A tryptophan set in a helix is the landmark of this site on a helix-turn-helix transcriptional regulator from Micromonospora. Around it lie leucines and alanines, along with acidic side chains and a histidine. The binder is an antibody Fv, numbered sequentially along each chain, and its residues are labelled heavy or light. All structures and effects on binding described here are computed predictions, not measurements.

Target sequence: MTRSRAQDLNVCGVTAAIAVIDGKWKTALLWLLESGPRRPGELRRQLPGLTEKVLTQALREMEGDGLVHREAYEVLPLKTEYSLTTFGRELAEALAPLSDWGHRRLDKLAEARTAS

Starting Fv: VH: EVQLVESGGGLVQPGGSLRLSCAASGFNLYYYVMHWVRQAPGKGLEWVASINESFGWISYADSVKGRFTISADTSKNTAYLQMNSLRAEDTAVYYCARSLPGFETSRDSFDYWGQGTLVTVSS VL: DIQMTQSPSSLSASVGDRVTITCRASQSISSYLAWYQQKPGKAPKLLIYSASSLQSGVPSRFSGSRSGTDFTLTISSLQPEDFATYYCQQSLETPLTFGQGTKVEIK

A model of the two together, with the target as the first chain:
């Protein structure tokens, strides 16, 4: 059963933020899009386990959550790019200290093993 | 303590193959980005390839794409670089390095490096 | 691809001098820039990450700063052990790219 948006709106801010990046690929996609717009083919080449179907679904969910913007250019062949919205970029910035904390925890586990 | 130890370098003829290994200790490579960076004799540094197992992410320099394959075996805590169709311009010391897959401020700075392994491609 | 242009290519300075090395990115890279020191026959060593953050164990005489796409590594009082080649590296996106290096010679 998928989490409803109404349920997400009734939870604390940390839980709501985690809900929008829940799943295997959304954090990786946010990470790749932080440096600039990407075409779907570029995302798949850099994430070789990611199928087109799963990518399309993840990007639609991220778009629906206001994290990414889809742009279609009138060129031949037809070009589509995804980029972070202002809201998506704010989320990426908020993840930086959490990422740093997580890596310090991993280092502490390594230190504990070598100290014994 | 964090250590990275490269091995597998040597002399090879053009068109040949080599497999480099980077044995990691003191950390779980699954959570880090592992890189190969090379330095031709008397030249600067050139990034070659990167892998992050936890994201399922890989990337290659255009100069090696299609010829080199980066991989990792988390059970052995070891990263690999399979180098095929080697050319004279691939001659370099190959370093492995790690970085944090952080957002914004800690991304892809190489905080630990191995000692390097020399690959010479010559007739 | 993001090009990193580093200057000077080499310099000579005396112990105690203030040394400045610059690096320019061909496009905005925010603060995604690192500085490395490499001594002959050794692997590079991280000095500065995120443009201005000092890596653990690196002496405080090293500092980094950013102005737009221009980045500066400063050694406030050069020591004999600072003889080395210095590289900048952008860490925003692949291909990850380095400056061509600055060789710092004592005297």
């Amino acid at each position: 059963m998928t989490r409803s948006r109404a349920q997400d709106l009734n939870v604390c801010g940390v839980t709501a933020a985690i809900a929008v990046i829940d799943g295997k690929w959304k954090t990786a996609l946010l990470w790749l899009l932080e440096s600039g717009p990407r075409r779907p083919g570029e995302l798949r080449r850099q994430l070789p386990g990611l199928t087109e179907k799963v990518l399309t679904q993840a990007l639609r969910e991220m778009e629906g959550d206001g994290l990414v913007h889809r742009e279609a250019y009138e060129v031949l062949p037809l070009k589509t790019e995804y980029s972070l919205t202002t809201f998506g970029r704010e989320l990426a910035e908020a993840l930086a200290p959490l990422s740093d904390w997580g890596h310090r925890r991993l280092d502490k586990l390594a230190e504990a093993r070598t100290a014994s | 303590e964090v250590q990275l130890v490269e091995s597998g370098g040597g002399l090879v003829q053009p068109g040949g193959s080599l497999r480099l290994s980077c044995a990691a200790s003191g950390f779980n490579l699954y959570y880090y980005v592992m890189h190969w960076v090379r330095q031709a004799p008397g030249k600067g540094l050139e990034w070659v390839a990167s892998i992050n197992e936890s994201f399922g992410w890989i990337s290659y320099a255009d100069s090696v794409k299609g010829r080199f394959t980066i991989s990792a075996d988390t059970s052995k805590n070891t990263a690999y670089l399979q180098m095929n169709s080697l050319r004279a311009e691939d001659t370099a010391v190959y370093y492995c390095a790690r970085s944090l897959p952080g957002f914004e401020t800690s991304r892809d700075s190489f905080d630990y490096w191995g000692q390097g392994t020399l690959v010479t491609v010559s007739s | 691809d993001i090009q990193m242009t580093q200057s000077p290519s080499s310099l000579s300075a005396s112990v105690g001098d203030r040394v400045t090395i610059t690096c320019r990115a061909s496009q905005s890279i925010s603060s995604y820039l690192a500085w490395y020191q490499q001594k002959p026959g050794k692997a590079p060593k991280l000095l500065i990450y995120s443009a201005s953050s000092l890596q653990s164990g690196v002496p405080s005489r090293f500092s980094g700063s950013r102005s737009g796409t221009d980045f500066t590594l400063t050694i406030s009082s050069l020591q004999p052990e600072d003889f080395a080649t210095y590289y900048c590296q952008q860490s925003l996106e692949t291909p990850l790219t380095f400056g061509q290096g600055t060789k710092v010679e004592i005297k």

That tryptophan is the target's Trp31, and heavy CDR-H2 and CDR-H3 both rest against it. Each candidate is built on the current lead and compared with it, beginning with the starting Fv. Mutations come in pairs, so an outcome belongs to both.

Heavy Y31P+S59M replaces a CDR-H1 tyrosine lying against target Leu106 and a CDR-H2 serine grazing target Gln46. Were the binder to take on this pair, the predicted result would be a large loss of binding. No reliable pose emerges. Proline may both give up the ring's contact and bend the loop.

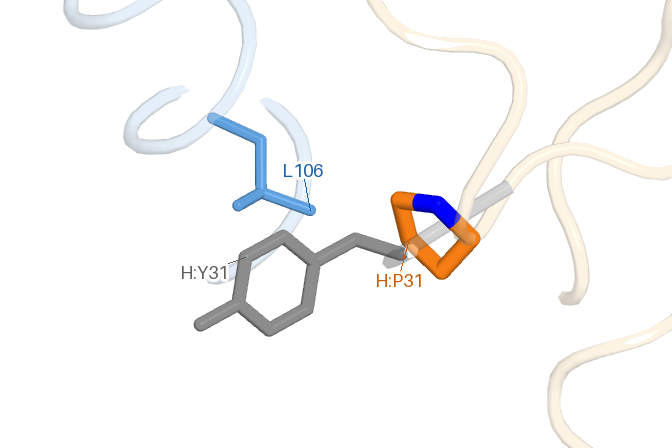
Heavy Y31P beside target Leu106, with the old side chain gray, the new one orange and the target's residues blue. Each close-up shows one of several predicted models, with close polar atoms joined by dashes; the text follows the consensus of the predictions, so the two can differ.

Heavy F55Y+T105K alters a CDR-H2 phenylalanine resting on target Ala28 and Trp31, and a CDR-H3 threonine brushing target Asp100. Carrying these, the binder is predicted to bind worse than the current lead. Its placement is uncertain, though the added hydroxyl may suit that nonpolar patch poorly.

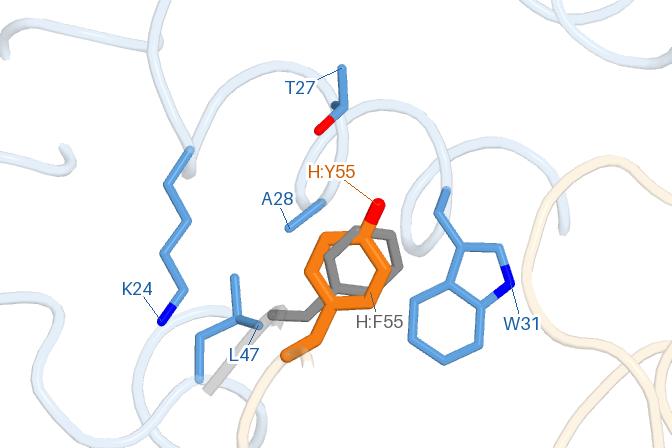
Heavy F55Y among target Lys24, Thr27, Ala28, Trp31 and Leu47.

In heavy Y32W+F103Y, the original tyrosine hydrogen-bonds to target Asp107, while the phenylalanine nestles among target Thr27, Leu30, Trp31, Ala92, Leu95 and Ala96. Set against the target, this candidate shows a large loss in predicted affinity, and no dependable pose. Burying a hydroxyl in a greasy pocket is usually costly, and tryptophan may not reproduce the bond to Asp107.

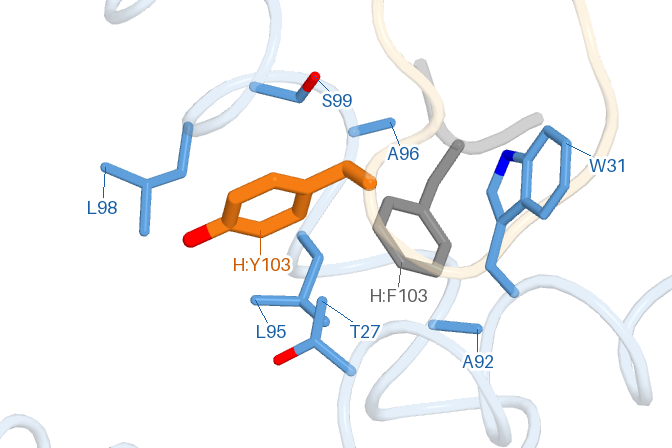
Heavy F103Y, laid onto the lead's pose, near target Thr27, Trp31, Ala92, Leu95 and Ala96.

Heavy G102A+R107L changes CDR-H3 where it meets target Trp31. The glycine's backbone hydrogen-bonds to that residue; the arginine lies against it, bonds to its backbone and forms a salt bridge with target Glu34. The predicted outcome is a strongly destabilized complex, with unresolved geometry. Leucine cannot supply those polar bonds, and even alanine's methyl may crowd the loop.

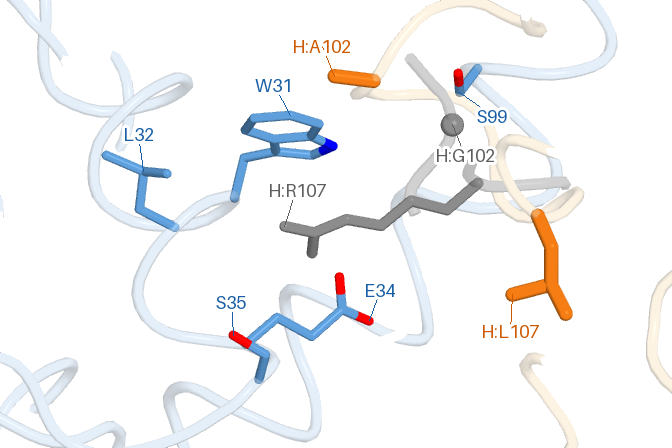
Heavy G102A+R107L, laid onto the lead's pose, near target Trp31, Leu32, Glu34 and Ser35.

Heavy L100D+F103Q exchanges a CDR-H3 leucine touching target His103 and the pocket-filling phenylalanine. The complex bearing them is predicted to be far looser than with the current lead. The model cannot place it confidently. Glutamine probably fills the hydrophobic pocket badly, and aspartate would bring negative charge toward target Asp100 and Asp107.

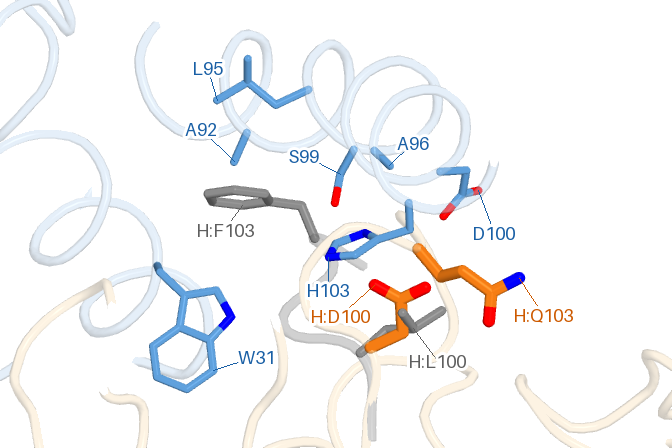
Heavy L100D+F103Q, laid onto the lead's pose, near target Trp31, Leu95, Ala96, Asp100 and His103.

Heavy Y32F+S106G removes the hydroxyl from the tyrosine bonded to target Asp107, and trims a CDR-H3 serine with no steady target contact. Were the binder to adopt both, predicted binding would fall sharply. No firm pose results. The missing hydrogen bond is a plausible cause, although glycine could also loosen the loop.

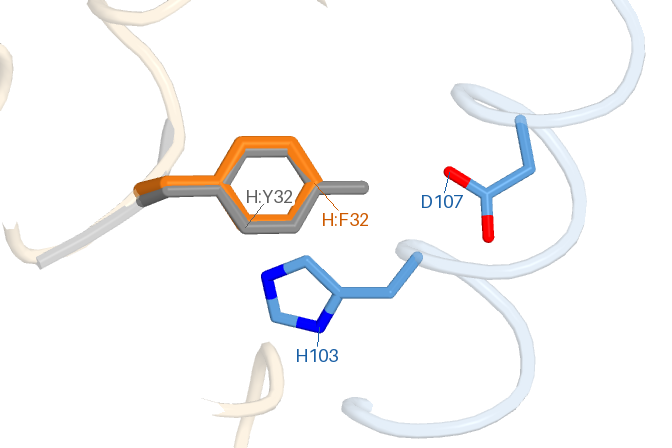
Heavy Y32F, laid onto the lead's pose, beside target His103 and Asp107.

Heavy Y32H+R107A changes the partner of target Asp107 together with the arginine that engages target Trp31 and Glu34. Carrying this pair, the binder is expected to bind far worse than the current lead, and its position is unclear. Histidine may be too short to reach the aspartate, while alanine offers neither reach nor charge.

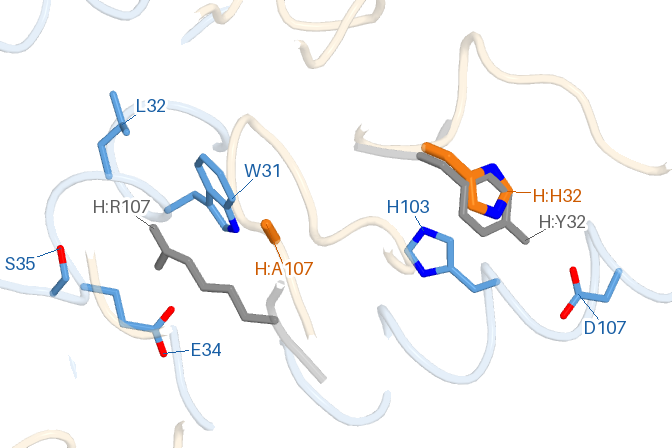
Heavy Y32H+R107A, laid onto the lead's pose, near target Trp31, Glu34, His103 and Asp107.

Heavy G56R+L100T replaces a CDR-H2 glycine skimming target Gln46, Leu47 and Pro48, and the leucine on target His103. This candidate registers a loss in computed affinity, without a trustworthy pose. Arginine may not fit where glycine sat, and the shorter threonine may fall short of the histidine.

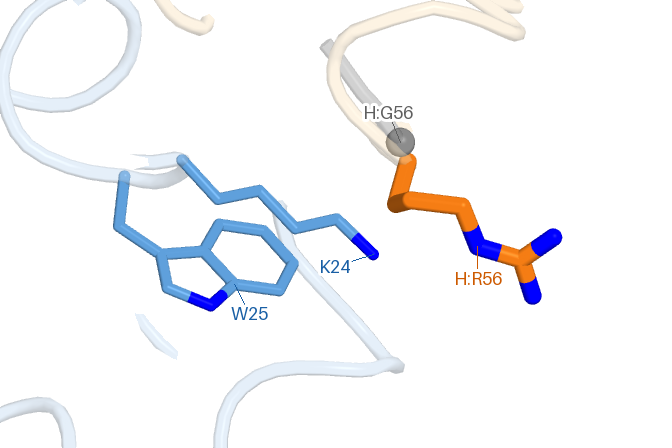
Heavy G56R, laid onto the lead's pose, near target Lys24 and Trp25.

Heavy F55N+E104W swaps the ring on target Ala28 and Trp31, and a CDR-H3 glutamate that touches target Ala96 but sits near the like-charged target Glu34. The modelled effect is to destabilize the complex greatly, leaving the pose in doubt. Any relief of repulsion may be outweighed by lost aromatic packing or by tryptophan's bulk.

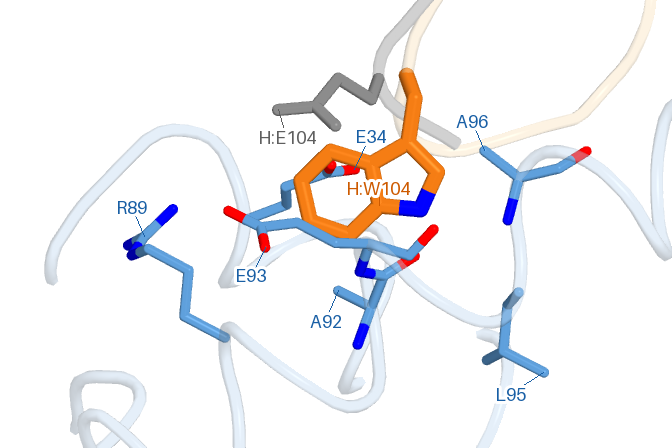
Heavy E104W, laid onto the lead's pose, near target Glu34, Arg89, Ala92, Glu93 and Ala96.

Light Y32F+E93W alters a CDR-L1 tyrosine just reaching target Glu34, and a CDR-L3 glutamate that rests on target Ser35 and forms a salt bridge with target Arg38. The resulting complex is predicted to be looser than with the current lead. With no settled pose, one can only suggest that two more hydrophobic side chains suit this polar edge poorly.

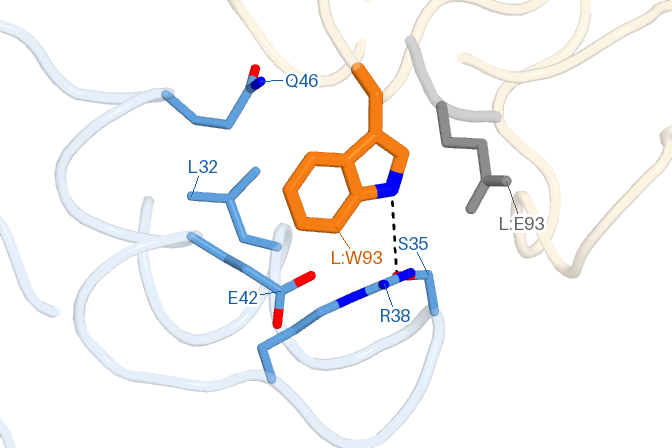
Light E93W near target Leu32, Ser35, Arg38, Glu42 and Gln46.

Heavy Y32K+P101Y replaces the tyrosine bonded to target Asp107 and a CDR-H3 proline lightly touching target Trp31, Ser99 and His103. Were the binder to take these on, the predicted loss of binding would be large. No convincing arrangement appears. Lysine could in principle pair with the aspartate, but losing the ring, or the proline's hold on the loop, may cost more.

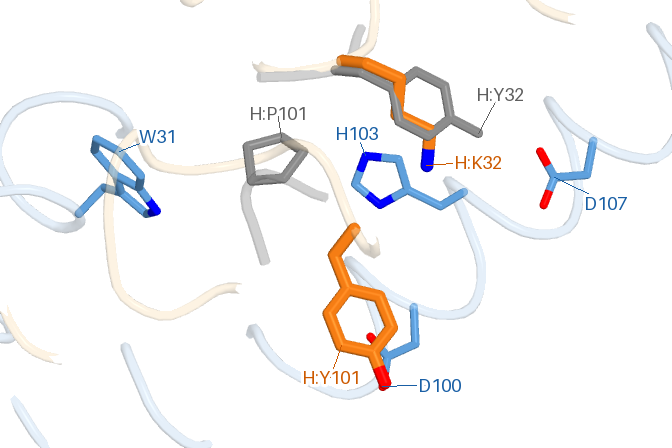
Heavy Y32K+P101Y, laid onto the lead's pose, near target Trp31, Asp100, His103 and Asp107.

Heavy S54E+W57F changes CDR-H2. The serine makes no lasting contact, whereas the tryptophan covers target Trp31, Leu32, Gln46 and Leu47 and hydrogen-bonds to Gln46. Carrying both mutations, the binder is predicted to bind much worse than the current lead, and cannot be placed reliably. Phenylalanine's smaller ring and lack of a hydrogen-bond donor offer a likely explanation.

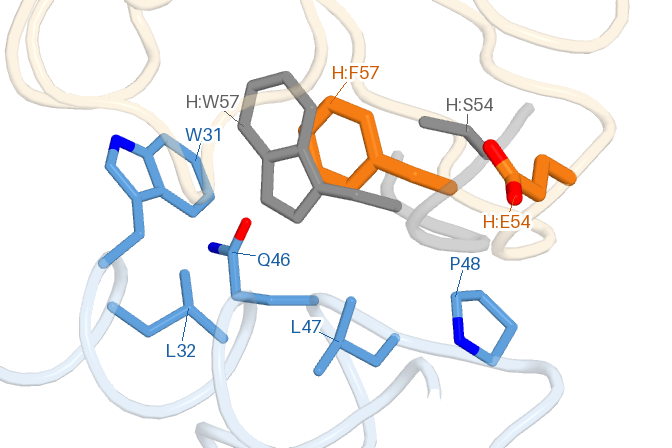
Heavy S54E+W57F near target Trp31, Leu32, Gln46, Leu47 and Pro48.

Heavy G26D+E104M replaces a CDR-H1 glycine grazing target Ala110, and the glutamate near target Glu34 and Ala96. Against the target, this candidate loses predicted affinity and has no clear pose. The contacts do not explain this, since methionine should ease the charge repulsion.

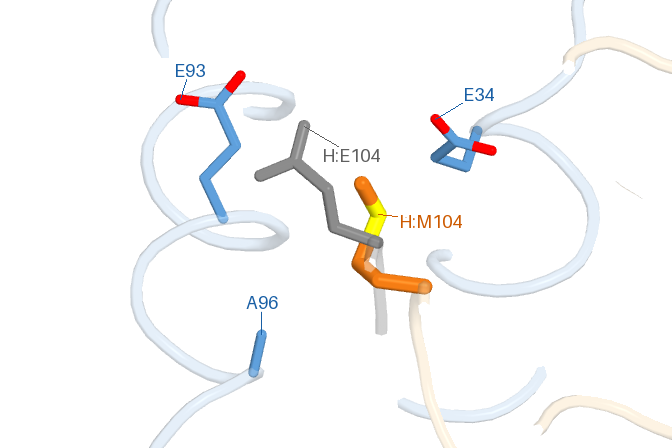
Heavy E104M near target Glu34, Glu93 and Ala96.

Heavy P101G+D108T changes the CDR-H3 proline near target Trp31, Ser99 and His103, and an aspartate in the same loop that only brushes Trp31. The computed outcome is a less stable complex of uncertain geometry. Glycine may make the loop too flexible, with threonine adding little in return.

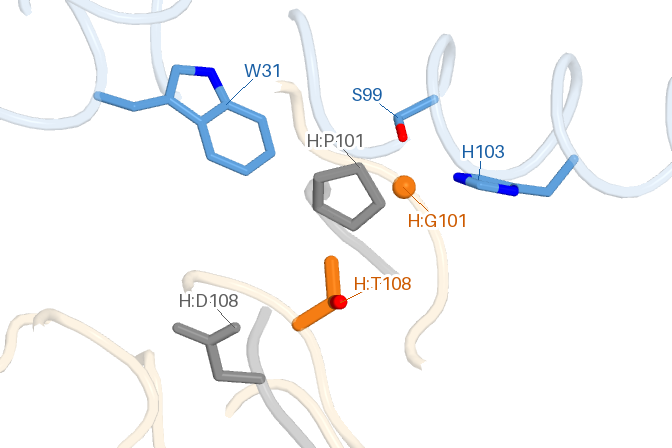
Heavy P101G+D108T near target Trp31, Ser99 and His103.

Heavy D108F + light E93Q replaces that same aspartate beside target Trp31, and the glutamate engaging target Ser35 and Arg38. The complex bearing this pair is predicted to be tighter than with the current lead. Heavy Phe108 now packs against Trp31, while light Gln93 gives up the salt bridge and only skims Ser35 and Arg38. The new aromatic contact plausibly outweighs an ion pair at the interface's edge, though neither mutation is tried alone. Both are carried forward in the new lead.

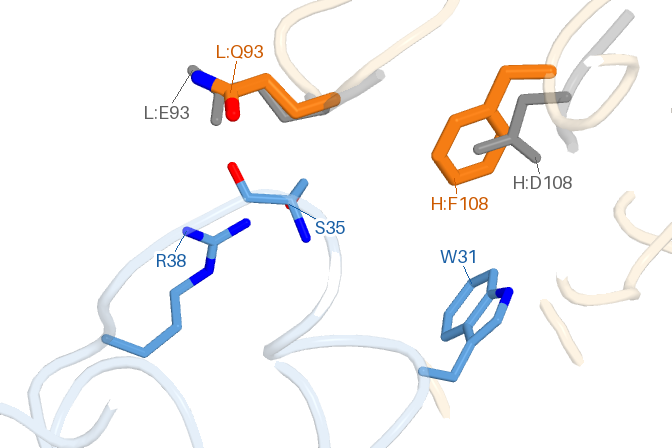
Heavy D108F + light E93Q near target Trp31, Ser35 and Arg38.

Heavy N52L+L100R changes a CDR-H2 asparagine in faint contact with target Trp31, and the leucine on target His103. Were the current lead to take on both, predicted binding would improve. Heavy Leu52 settles against Trp31. Heavy Arg100 keeps the His103 contact and forms salt bridges with target Asp100 and Asp107, and heavy Tyr32 now also leans on His103. A long, positive side chain seems to suit this acidic patch, consistent with the earlier results for aspartate and threonine, though Leu52 may share the credit. This candidate becomes the current lead.

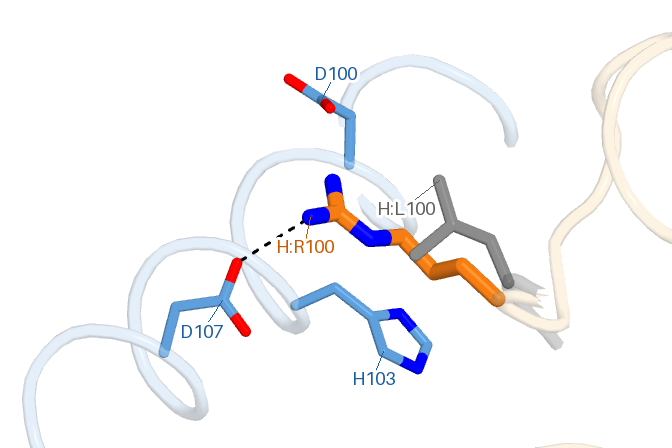
Heavy L100R beside target Asp100, His103 and Asp107.

Heavy S106R+R107K replaces the CDR-H3 serine that lacks a steady partner, and the arginine on target Trp31 and Glu34. Carrying these, the binder is predicted to bind about as well as the current lead, which stays in place. Heavy Lys107 preserves the arginine's packing, backbone hydrogen bond and salt bridge. Heavy Arg106 pairs with target Asp100, and heavy Pro101 packs against Trp31. The added salt bridge may bring little because heavy Arg100 already engages that aspartate.

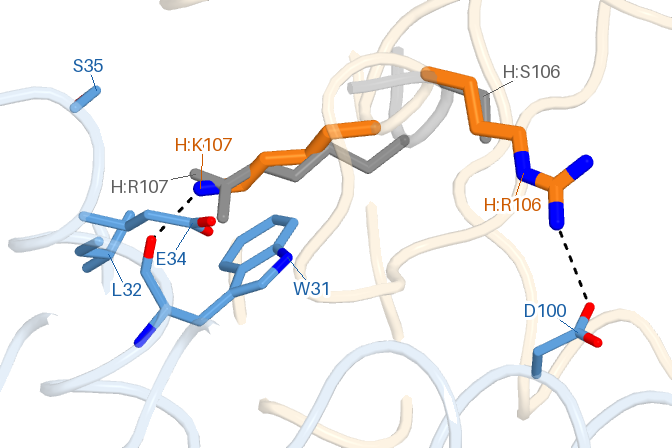
Heavy S106R+R107K near target Trp31, Leu32, Glu34, Ser35 and Asp100.

The best design overall carries heavy N52L+L100R+D108F and light E93Q. It is predicted to bind far better than the starting Fv, with moderate confidence in the modelled interface.

Final Fv: VH: EVQLVESGGGLVQPGGSLRLSCAASGFNLYYYVMHWVRQAPGKGLEWVASILESFGWISYADSVKGRFTISADTSKNTAYLQMNSLRAEDTAVYYCARSRPGFETSRFSFDYWGQGTLVTVSS VL: DIQMTQSPSSLSASVGDRVTITCRASQSISSYLAWYQQKPGKAPKLLIYSASSLQSGVPSRFSGSRSGTDFTLTISSLQPEDFATYYCQQSLQTPLTFGQGTKVEIK

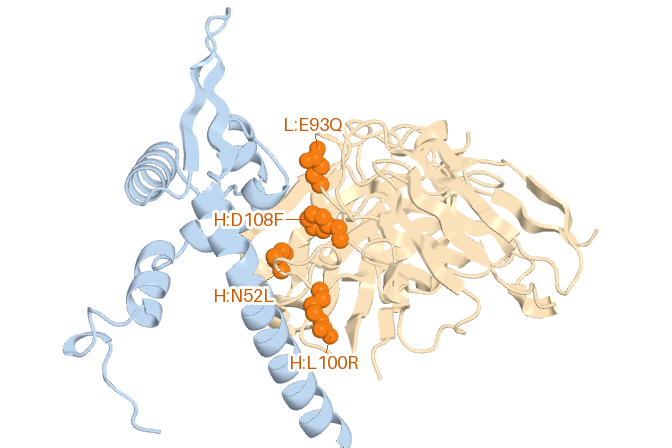
The whole final complex, with the target pale blue, the binder pale orange and the side chains that differ from the start as orange spheres.

The predictions favor surrounding target Trp31 with large hydrophobic side chains: heavy Leu52, Phe55, Trp57 and Phe108, with heavy Gly102 supplying a backbone hydrogen bond. Heavy Phe103 fills the neighboring nonpolar pocket, while heavy Trp57 and the backbone of heavy Ile58 bond to target Gln46.

The acidic flanks call for long, positive side chains: arginine at heavy 100 for target Asp100 and Asp107, and arginine or lysine at heavy 107 for target Glu34. Heavy Tyr32 adds a hydrogen bond to Asp107, and heavy Tyr31 covers target Leu106. The light chain plays a smaller part, with light Tyr32 bonding to target Glu34 and light Leu92 resting on target Ser35; its salt bridge to target Arg38 appears dispensable.

With the caution that every mutation has a partner, the predictions argue against polar groups at heavy 55 and 103, a smaller ring at heavy 57, negative charge at heavy 100, an uncharged residue at heavy 107, and replacing heavy Tyr32 or Pro101.